Q: The target is a B3/B4 tRNA-binding domain-containing protein from a Deltaproteobacteria bacterium.

Target sequence: MEYEVEPLLRSLFRFAVAEIDGIGVEASPPELKEEISRRVGKQLGAYIGKPLGEIERIARMRKTFKALGLDPARIRPSSEAILRRVLLDRHLPSVNSVVDTGNLLVLTAHLPIGLYDPRGISGRTIRFRRGHALERFRAVGGREIRIPGLCVAADERGAFGSPVYDAERTRIQFSTSSLILVAYAPASLSLSELSDFLDEACRTICRFNGGEVITAQTI

Starting nanobody, numbered sequentially along the chain: QVQLQESGGGLVQPGGSLRLSCAASGRTSSKDAWSWFRQAPGKEREFVAVAFSDGGQTFYADSVQGRFTVSRDDAKNTVYLQMNSLKPEDTAVYYCAIHTLRNRQWKPAYWGQGTQVTVSA

Here is the predicted structure of the unmutated complex.
Amino acid sequence: MEYEVEPLLRSLFRFAVAEIDGIGVEASPPELKEEISRRVGKQLGAYIGKPLGEIERIARMRKTFKALGLDPARIRPSSEAILRRVLLDRHLPSVNSVVDTGNLLVLTAHLPIGLYDPRGISGRTIRFRRGHALERFRAVGGREIRIPGLCVAADERGAFGSPVYDAERTRIQFSTSSLILVAYAPASLSLSELSDFLDEACRTICRFNGGEVITAQTI
Amino acid sequence: QVQLQESGGGLVQPGGSLRLSCAASGRTSSKDAWSWFRQAPGKEREFVAVAFSDGGQTFYADSVQGRFTVSRDDAKNTVYLQMNSLKPEDTAVYYCAIHTLRNRQWKPAYWGQGTQVTVSA
């Protein structure tokens, strides 16, 4: 895949991308569920009763959304949404081994992460751009959502991913055997920090899901 | 409206045990979460343990997991912290807190005055 970034987004976001082939998607094994449970407990202990804006990566992502003219309290980055769910519910429901690994990574890094089945992507170029004024897609779960002004990952058919919502057409399924990982970071995160996270994310995905890293890069 | 009072602190040798109590005066809800925090000299206040009402769920900081046990007695309006295998790094002022659920967030509503625990040879 080739990756392009709209000029406006270059000043606001950094992207880490990886392409992994030969994965196996299954019900999450006990080892993964235990790791997630430990992480949930750590996040609860660290942040119960605290404003989430004290977390630097969350605060920076909120500023980034505001710079795009978005209200992060109404259009919440997935990293913040998953942490709020954990702090409220003290639990994270299991979906499948790949999605659960992604949620573990989000909960650990406090960065939005998209996991996409390349079978649902048209063409050879993924563009990181702002959503168009009338643009929408069918999100995972079946709802049509509006994405004007949001940072999105797009192919020839339009947007399919974002730091908030993901399209149903690229969702990870039990039949999925390859994936594209995107980490959506604020531009203020250093390239070395983002690269270190990407390396750990790839190792963690392969540990629980198999496969081989084909490419891994920061954009 | 609610006042919290910790007790049971003191001086103890490494490897020893203490049991802290925190009693609430005034009205509390059975749905509240009861928690313990601690603050060592020159450090920020840190989480120790929390007891939720539903399902009896408890959560602990990594540094105390397996050594400390939080429990609550709603009839006595009291939370306890059983502290076993104490280490010098457990030396701190220990605070009781009640967290209430507001706008889908757990927020600290009441804090105690603190009780000193000192672990020293």
């Amino acid at each position: 895949m080739e990756y392009e970034v709209e000029p406006l987004l270059r000043s606001l976001f950094r992207f880490a991308v990886a392409e992994i082939d030969g994965i196996g998607v299954e019900a999450s094994p006990p080892e993964l569920k235990e790791e997630i449970s430990r992480r949930v407990g750590k996040q609860l202990g660290a942040y119960i009763g605290k404003p989430l804006g004290e977390i630097e990566r969350i605060a920076r992502m909120r500023k980034t959304f505001k710079a795009l003219g978005l209200d992060p309290a109404r259009i919440r980055p997935s990293s913040e949404a998953i942490l709020r769910r954990v702090l409220l519910d003290r639990h994270l429901p299991s979906v499948n081994s790949v999605v659960d690994t992604g949620n573990l990574l989000v909960l650990t890094a406090h960065l939005p992460i998209g996991l996409y089945d390349p079978r649902g992507i048209s063409g050879r170029t993924i563009r990181f751009r702002r959503g168009h004024a009338l643009e929408r897609f069918r999100a995972v779960g079946g709802r049509e959502i509006r994405i004007p002004g949001l940072c999105v990952a797009a192919d020839e058919r339009g947007a399919f991913g974002s730091p908030v919502y993901d399209a149903e057409r690229t969702r990870i399924q039990f039949s999925t055997s390859s994936l594209i990982l995107v980490a959506y970071a604020p531009a203020s995160l250093s390239l070395s920090e983002l690269s270190d996270f990407l390396d750990e994310a790839c190792r963690t995905i392969c540990r629980f899901n198999g496969g081989e890293v084909i490419t891994a890069q920061t954009i | 409206q609610v006042q919290l009072q910790e007790s049971g602190g003191g001086l103890v040798q490494p490897g020893g045990s203490l049991r802290l109590s925190c009693a609430a005066s005034g009205r509390t809800s059975s749905k509240d979460a009861w928690s313990w925090f601690r603050q060592a000299p020159g450090k920020e206040r840190e989480f120790v343990a929390v007891a939720f009402s539903d399902g009896g769920q408890t959560f602990y900081a990594d540094s105390v997991q397996g050594r400390f046990t939080v429990s609550r007695d709603d009839a006595k309006n009291t939370v306890y912290l059983q502290m076993n295998s104490l280490k010098p790094e457990d030396t701190a002022v220990y605070y009781c807190a009640i967290h209430t659920l507001r706008n889908r967030q757990w927020k600290p509503a009441y804090w105690g005055q603190g009780t000193q625990v000192t672990v020293s040879a």

A: All structures and binding outcomes here are predicted, not measured.

Q: Does D54S/R104G/P108I in the nanobody favour binding or disfavour it?

A: It is predicted to disfavour it. In CDR2, serine loses D54's salt bridge to target R90. In CDR3, glycine gives up most of R104's packing against target L88, while I108 meets target G49 as proline does. Binder W106 gains a hydrogen bond to the target's L87 backbone, apparently too little compensation. The template, meaning the best design so far, remains the starting nanobody.

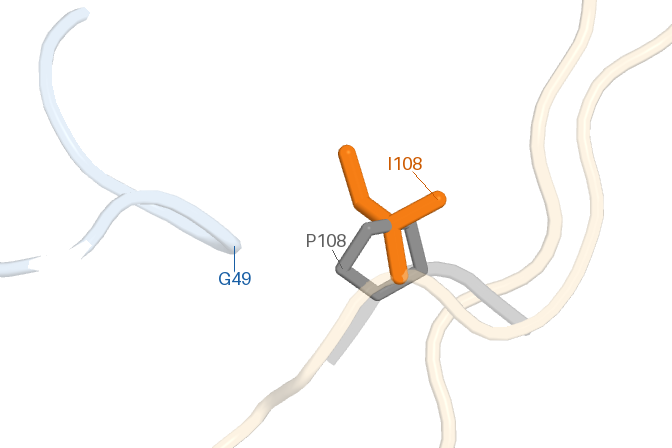
P108I beside target G49, with the old side chain gray, the new one orange and target residues blue. Here and below, any dashes link polar atoms that lie close in one sampled model; some don't hold up in repeat predictions, and the text doesn't count them.

Q: If V50Y/F59N were made in CDR2, would binding suffer?

A: Yes, predicted binding suffers. Binder V50 only grazes target I48, but F59 lies against target G41, L44 and R90. Small, polar asparagine may replace that ring poorly, though the variant has no reliable pose to confirm this.

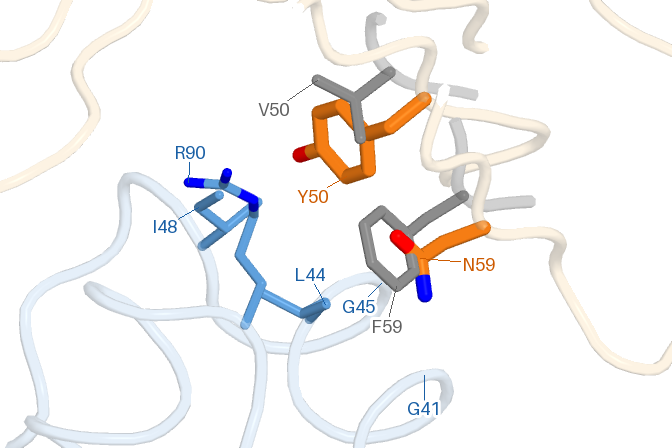
V50Y/F59N with target G41, L44, G45, I48 and R90.

Q: Is F52V/F59L tolerated without loss of affinity?

A: No, modelled affinity falls sharply. In CDR2, F52 contacts target L44, I48 and R90, sharing a patch with F59. The variant's placement is uncertain, but both replacements are hydrophobic, suggesting that size or ring shape also matters.

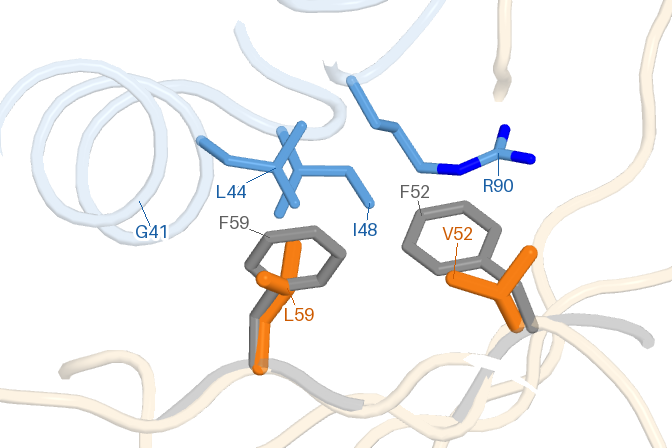
F52V/F59L laid onto the template's pose, with target G41, L44, I48 and R90.

Q: What is the expected affinity change for F52M/D54R?

A: A decrease, with no dependable pose. Methionine removes a packing ring, and arginine puts a positive charge where D54 pairs with the positive target R90. Either could be responsible.

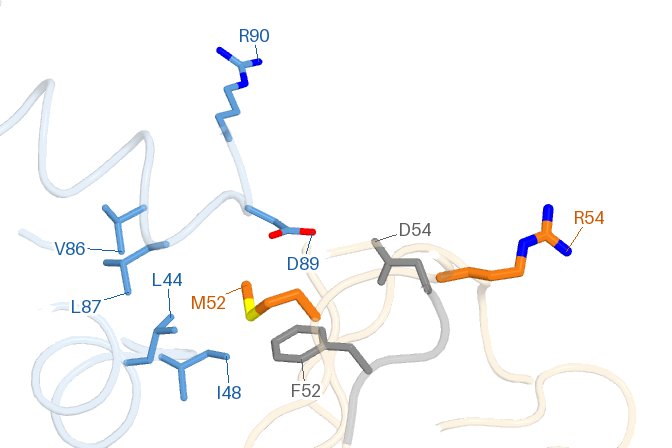
F52M/D54R with target residues including L44, I48 and R90.

Q: Is Q57L/W106L/P108T likely to hurt the interaction?

A: Yes, it is predicted to hurt badly. In the template, CDR2's Q57 hydrogen-bonds to target R90, W106 rests on target I48 and bonds backbone to backbone with target G49, and P108 touches that glycine. No clear pose emerges; losing the amide, the large ring or proline's rigidity could each contribute.

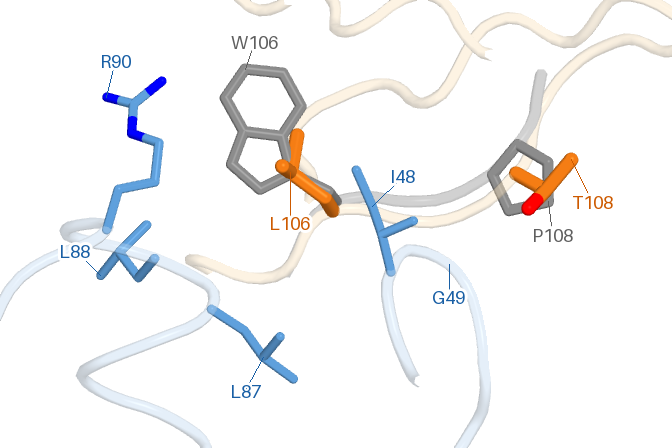
W106L/P108T with target I48, G49, L87, L88 and R90.

Q: Which way does affinity move with H99Q/L101M in CDR3?

A: Downward, in the prediction. Binder H99 sits against target I48, and L101 against target L88. More flexible side chains may fit these hydrophobic spots less well, but the new contacts cannot be established.

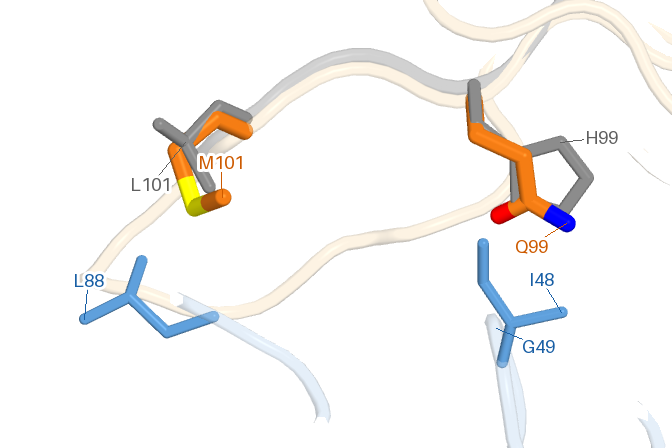
H99Q/L101M with target I48, G49 and L88.

Q: Does G55R/H99L favour binding or disfavour it?

A: It favours predicted binding, and this variant becomes the template. L99 keeps histidine's contact with target I48, while R55 in CDR2, like the glycine before it, has no stable contact here. Nonpolar leucine plausibly suits isoleucine better, though this step cannot separate the two replacements.

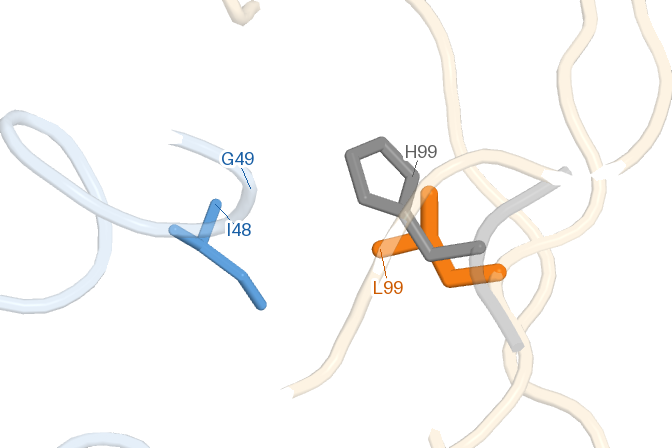
H99L with target I48 and G49.

Q: Would binding suffer with S29F/G56N/L99F?

A: No, computed binding improves, and all three join the template. F99 reaches target G49 as well as I48, and binder F52 picks up packing against target L44. Positions 29 in CDR1 and 56 in CDR2 make no lasting contact before or after. Broader packing may explain the gain, but indirect effects remain possible.

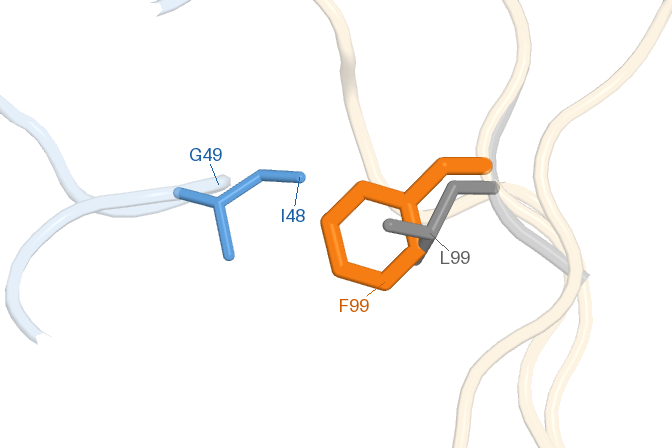
L99F with target I48 and G49.

Q: Is F52L/F99M/R104K tolerated without loss of affinity?

A: No, the predicted loss is large. The template's F52 covers target L44 and R90, F99 covers target I48 and G49, and R104 leans on target L88. Removing two rings at once is a plausible cause, although the variant cannot be placed with confidence.

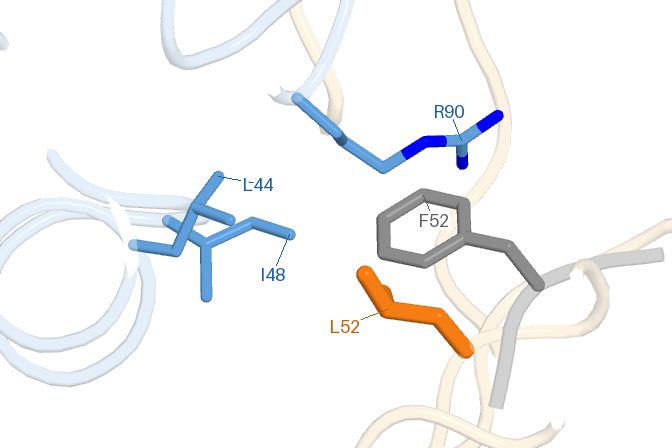
F52L with target L44, I48 and R90.

Q: What affinity change is expected for F52R/D54E?

A: A large decrease, without a trustworthy pose. Glutamate keeps D54's charge but lengthens its reach, while arginine replaces the ring beside target L44 and R90 with a positive charge. Lost packing and repulsion may both contribute.

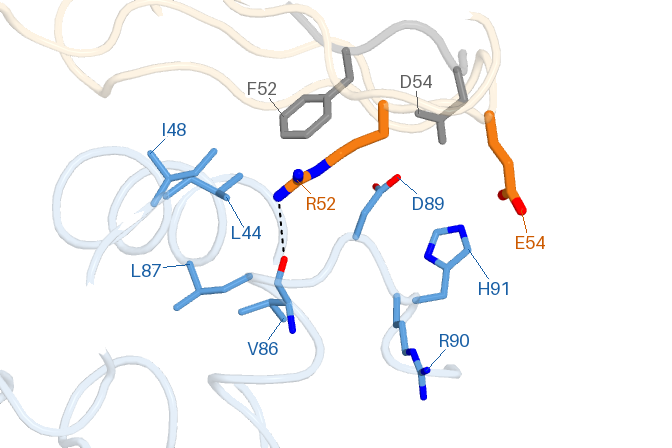
F52R/D54E with target residues including L44, I48 and R90.

Q: Is V50Y/R55Y likely to hurt the interaction?

A: Yes, the modelled interaction weakens. Where V50 only brushes the target, Y50 contacts its L44, G45 and I48 and hydrogen-bonds to its L44 backbone. Y55 makes no stable contact and removes a positive charge near target R90. Both look helpful, so the contacts explain little, although binder F52 loses its packing on target L44.

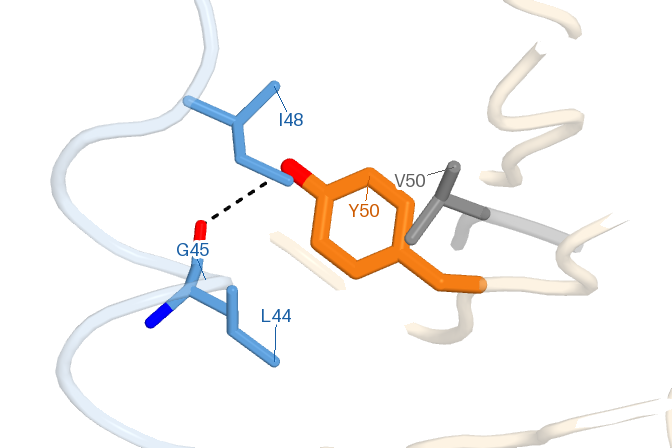
V50Y with target L44, G45 and I48.

Q: Which direction does affinity move with F99L/L101I?

A: Predicted affinity stays about level, and the template is retained. L99 holds target I48 but loses G49, and I101 keeps leucine's contact with target L88. Binder F52 and R104 lose their packing on target L44 and L88, respectively. Branched hydrophobic residues seem adequate at 99 and 101, at least in this pairing.

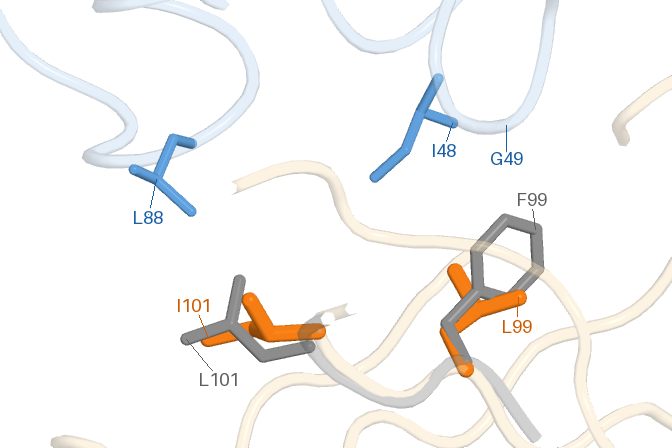
F99L/L101I with target I48, G49 and L88.

Q: Does D54Q/F99W favour binding or disfavour it?

A: It disfavours computed binding. Glutamine reduces the salt bridge with target R90 to a hydrogen bond, while W99 keeps target I48 and trades G49 for L44. The missing charge is a reasonable suspect, but so is tryptophan's bulk.

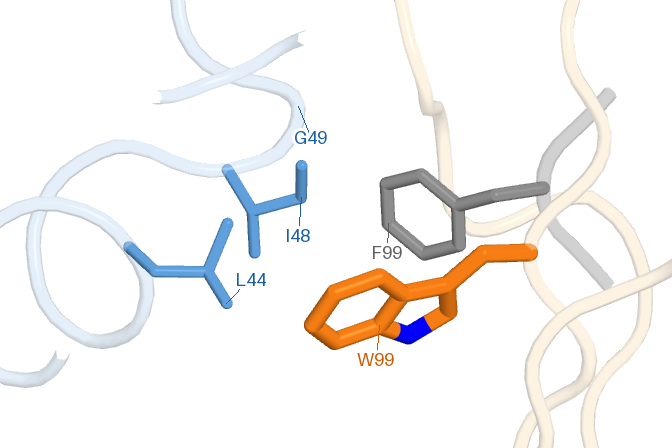
F99W with target L44, I48 and G49.

Q: If D54H/F99W were made instead, would binding suffer?

A: Yes, it is expected to suffer. H54 scarcely reaches target R90, and W99 packs against target I48 alone. Binder F52 also loses target L44, and L101 loses target L88. This again fits a need for the salt bridge, but both steps include tryptophan, so the cause stays open.

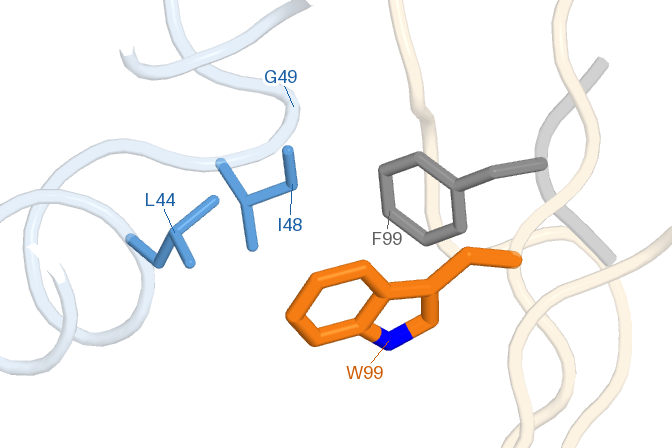
F99W in the D54H/F99W variant, with target L44, I48 and G49.

Q: Is K107T/A109G in CDR3 tolerated without loss of affinity?

A: Yes, predicted affinity even improves, and both enter the template. Neither old residue contacts the target steadily; T107 just grazes target G49, and G109 has no stable contact. Nearby, binder W106 gains a hydrogen bond to the target's L87 backbone, so the benefit may come from how the loop settles.

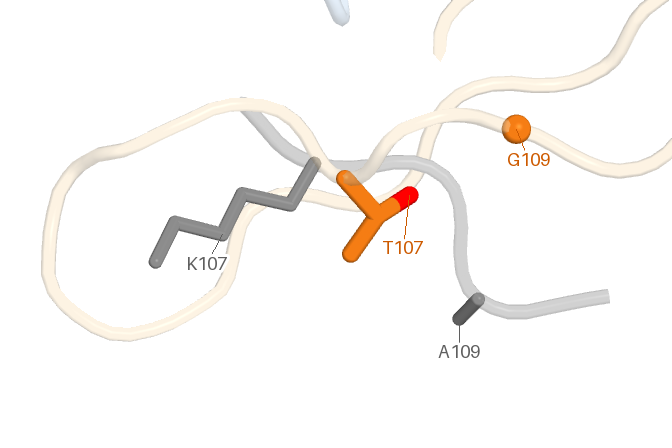
K107T/A109G, with no target residue close enough to draw.

Q: What is the expected affinity change for R55A/F59A/T107N?

A: A steep decrease. A59 keeps only target G41, losing L44 and R90. A55 removes the like charge near target R90, and N107 still skims target G49. Binder L101 loses target L88, although Q57 gains a hydrogen bond to the target's R90 backbone and framework D62 gains packing against target K42. The missing ring seems the likeliest cause.

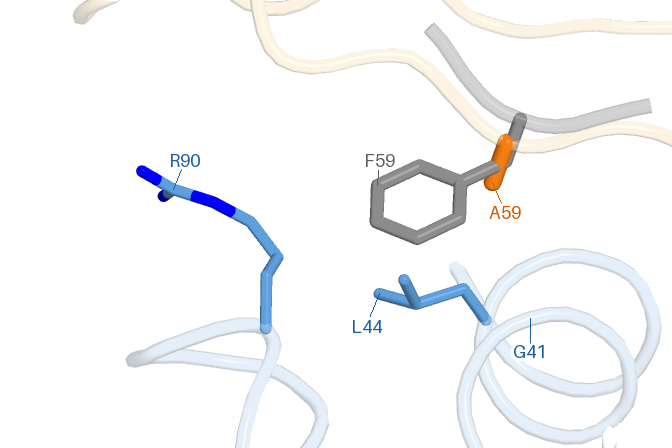
F59A with target G41, L44 and R90.

Q: Is A33Q/F59V likely to hurt the interaction?

A: Yes, predicted binding weakens. V59 retains only target L44, and Q33 in CDR1 loses alanine's faint touch on target I48. Framework F47 gains packing on that isoleucine, binder Q105 hydrogen-bonds to the target's K50 backbone, and W106 shifts its bond from the backbone of target L87 to L88. These additions apparently cannot make up for the lost packing.

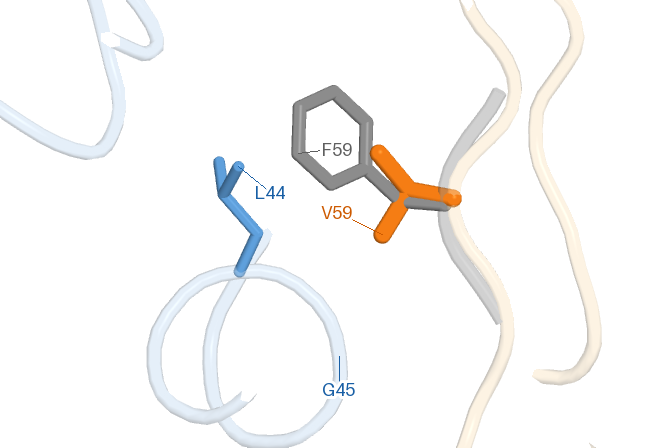
F59V with target L44 and G45, the old binder laid onto the new pose.

Q: Which design comes out best overall?

A: The template carrying S29F/G55R/G56N/H99F/K107T/A109G. It has a confidently modelled interface and is predicted to bind far better than the start.

Its sequence: QVQLQESGGGLVQPGGSLRLSCAASGRTFSKDAWSWFRQAPGKEREFVAVAFSDRNQTFYADSVQGRFTVSRDDAKNTVYLQMNSLKPEDTAVYYCAIFTLRNRQWTPGYWGQGTQVTVSA

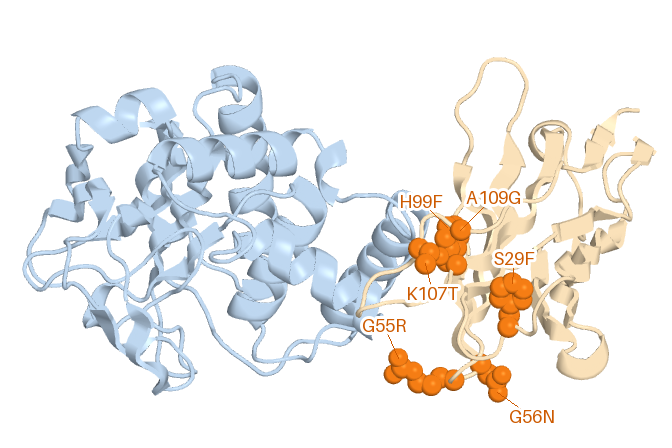
The final complex, with the target pale blue, the binder pale orange and side chains that differ from the start as orange spheres.

Q: What does this target want from a binder?

A: The predictions favour a CDR2 that surrounds the target's loop residue R90: aspartate at 54 for the salt bridge, glutamine at 57 for a hydrogen bond, and phenylalanines at 52 and 59, which between them also cover target G41, L44 and I48. In the framework, F47 meets target G45 and acidic D62 pairs with target K42.

In CDR3, they favour phenylalanine or leucine at 99 against target I48, and leucine or perhaps isoleucine at 101, joining R104 against target L88. W106 spans target I48 and L87, possibly helped by the small residues at 107 and 109.

They disfavour every variant that replaces binder F52, D54 or F59, or introduces Y50 or W99. Because replacements always come in groups, these preferences are inferences, but they point to preserving the rings and the negative charge around target R90 while tuning the hydrophobic fit of CDR3.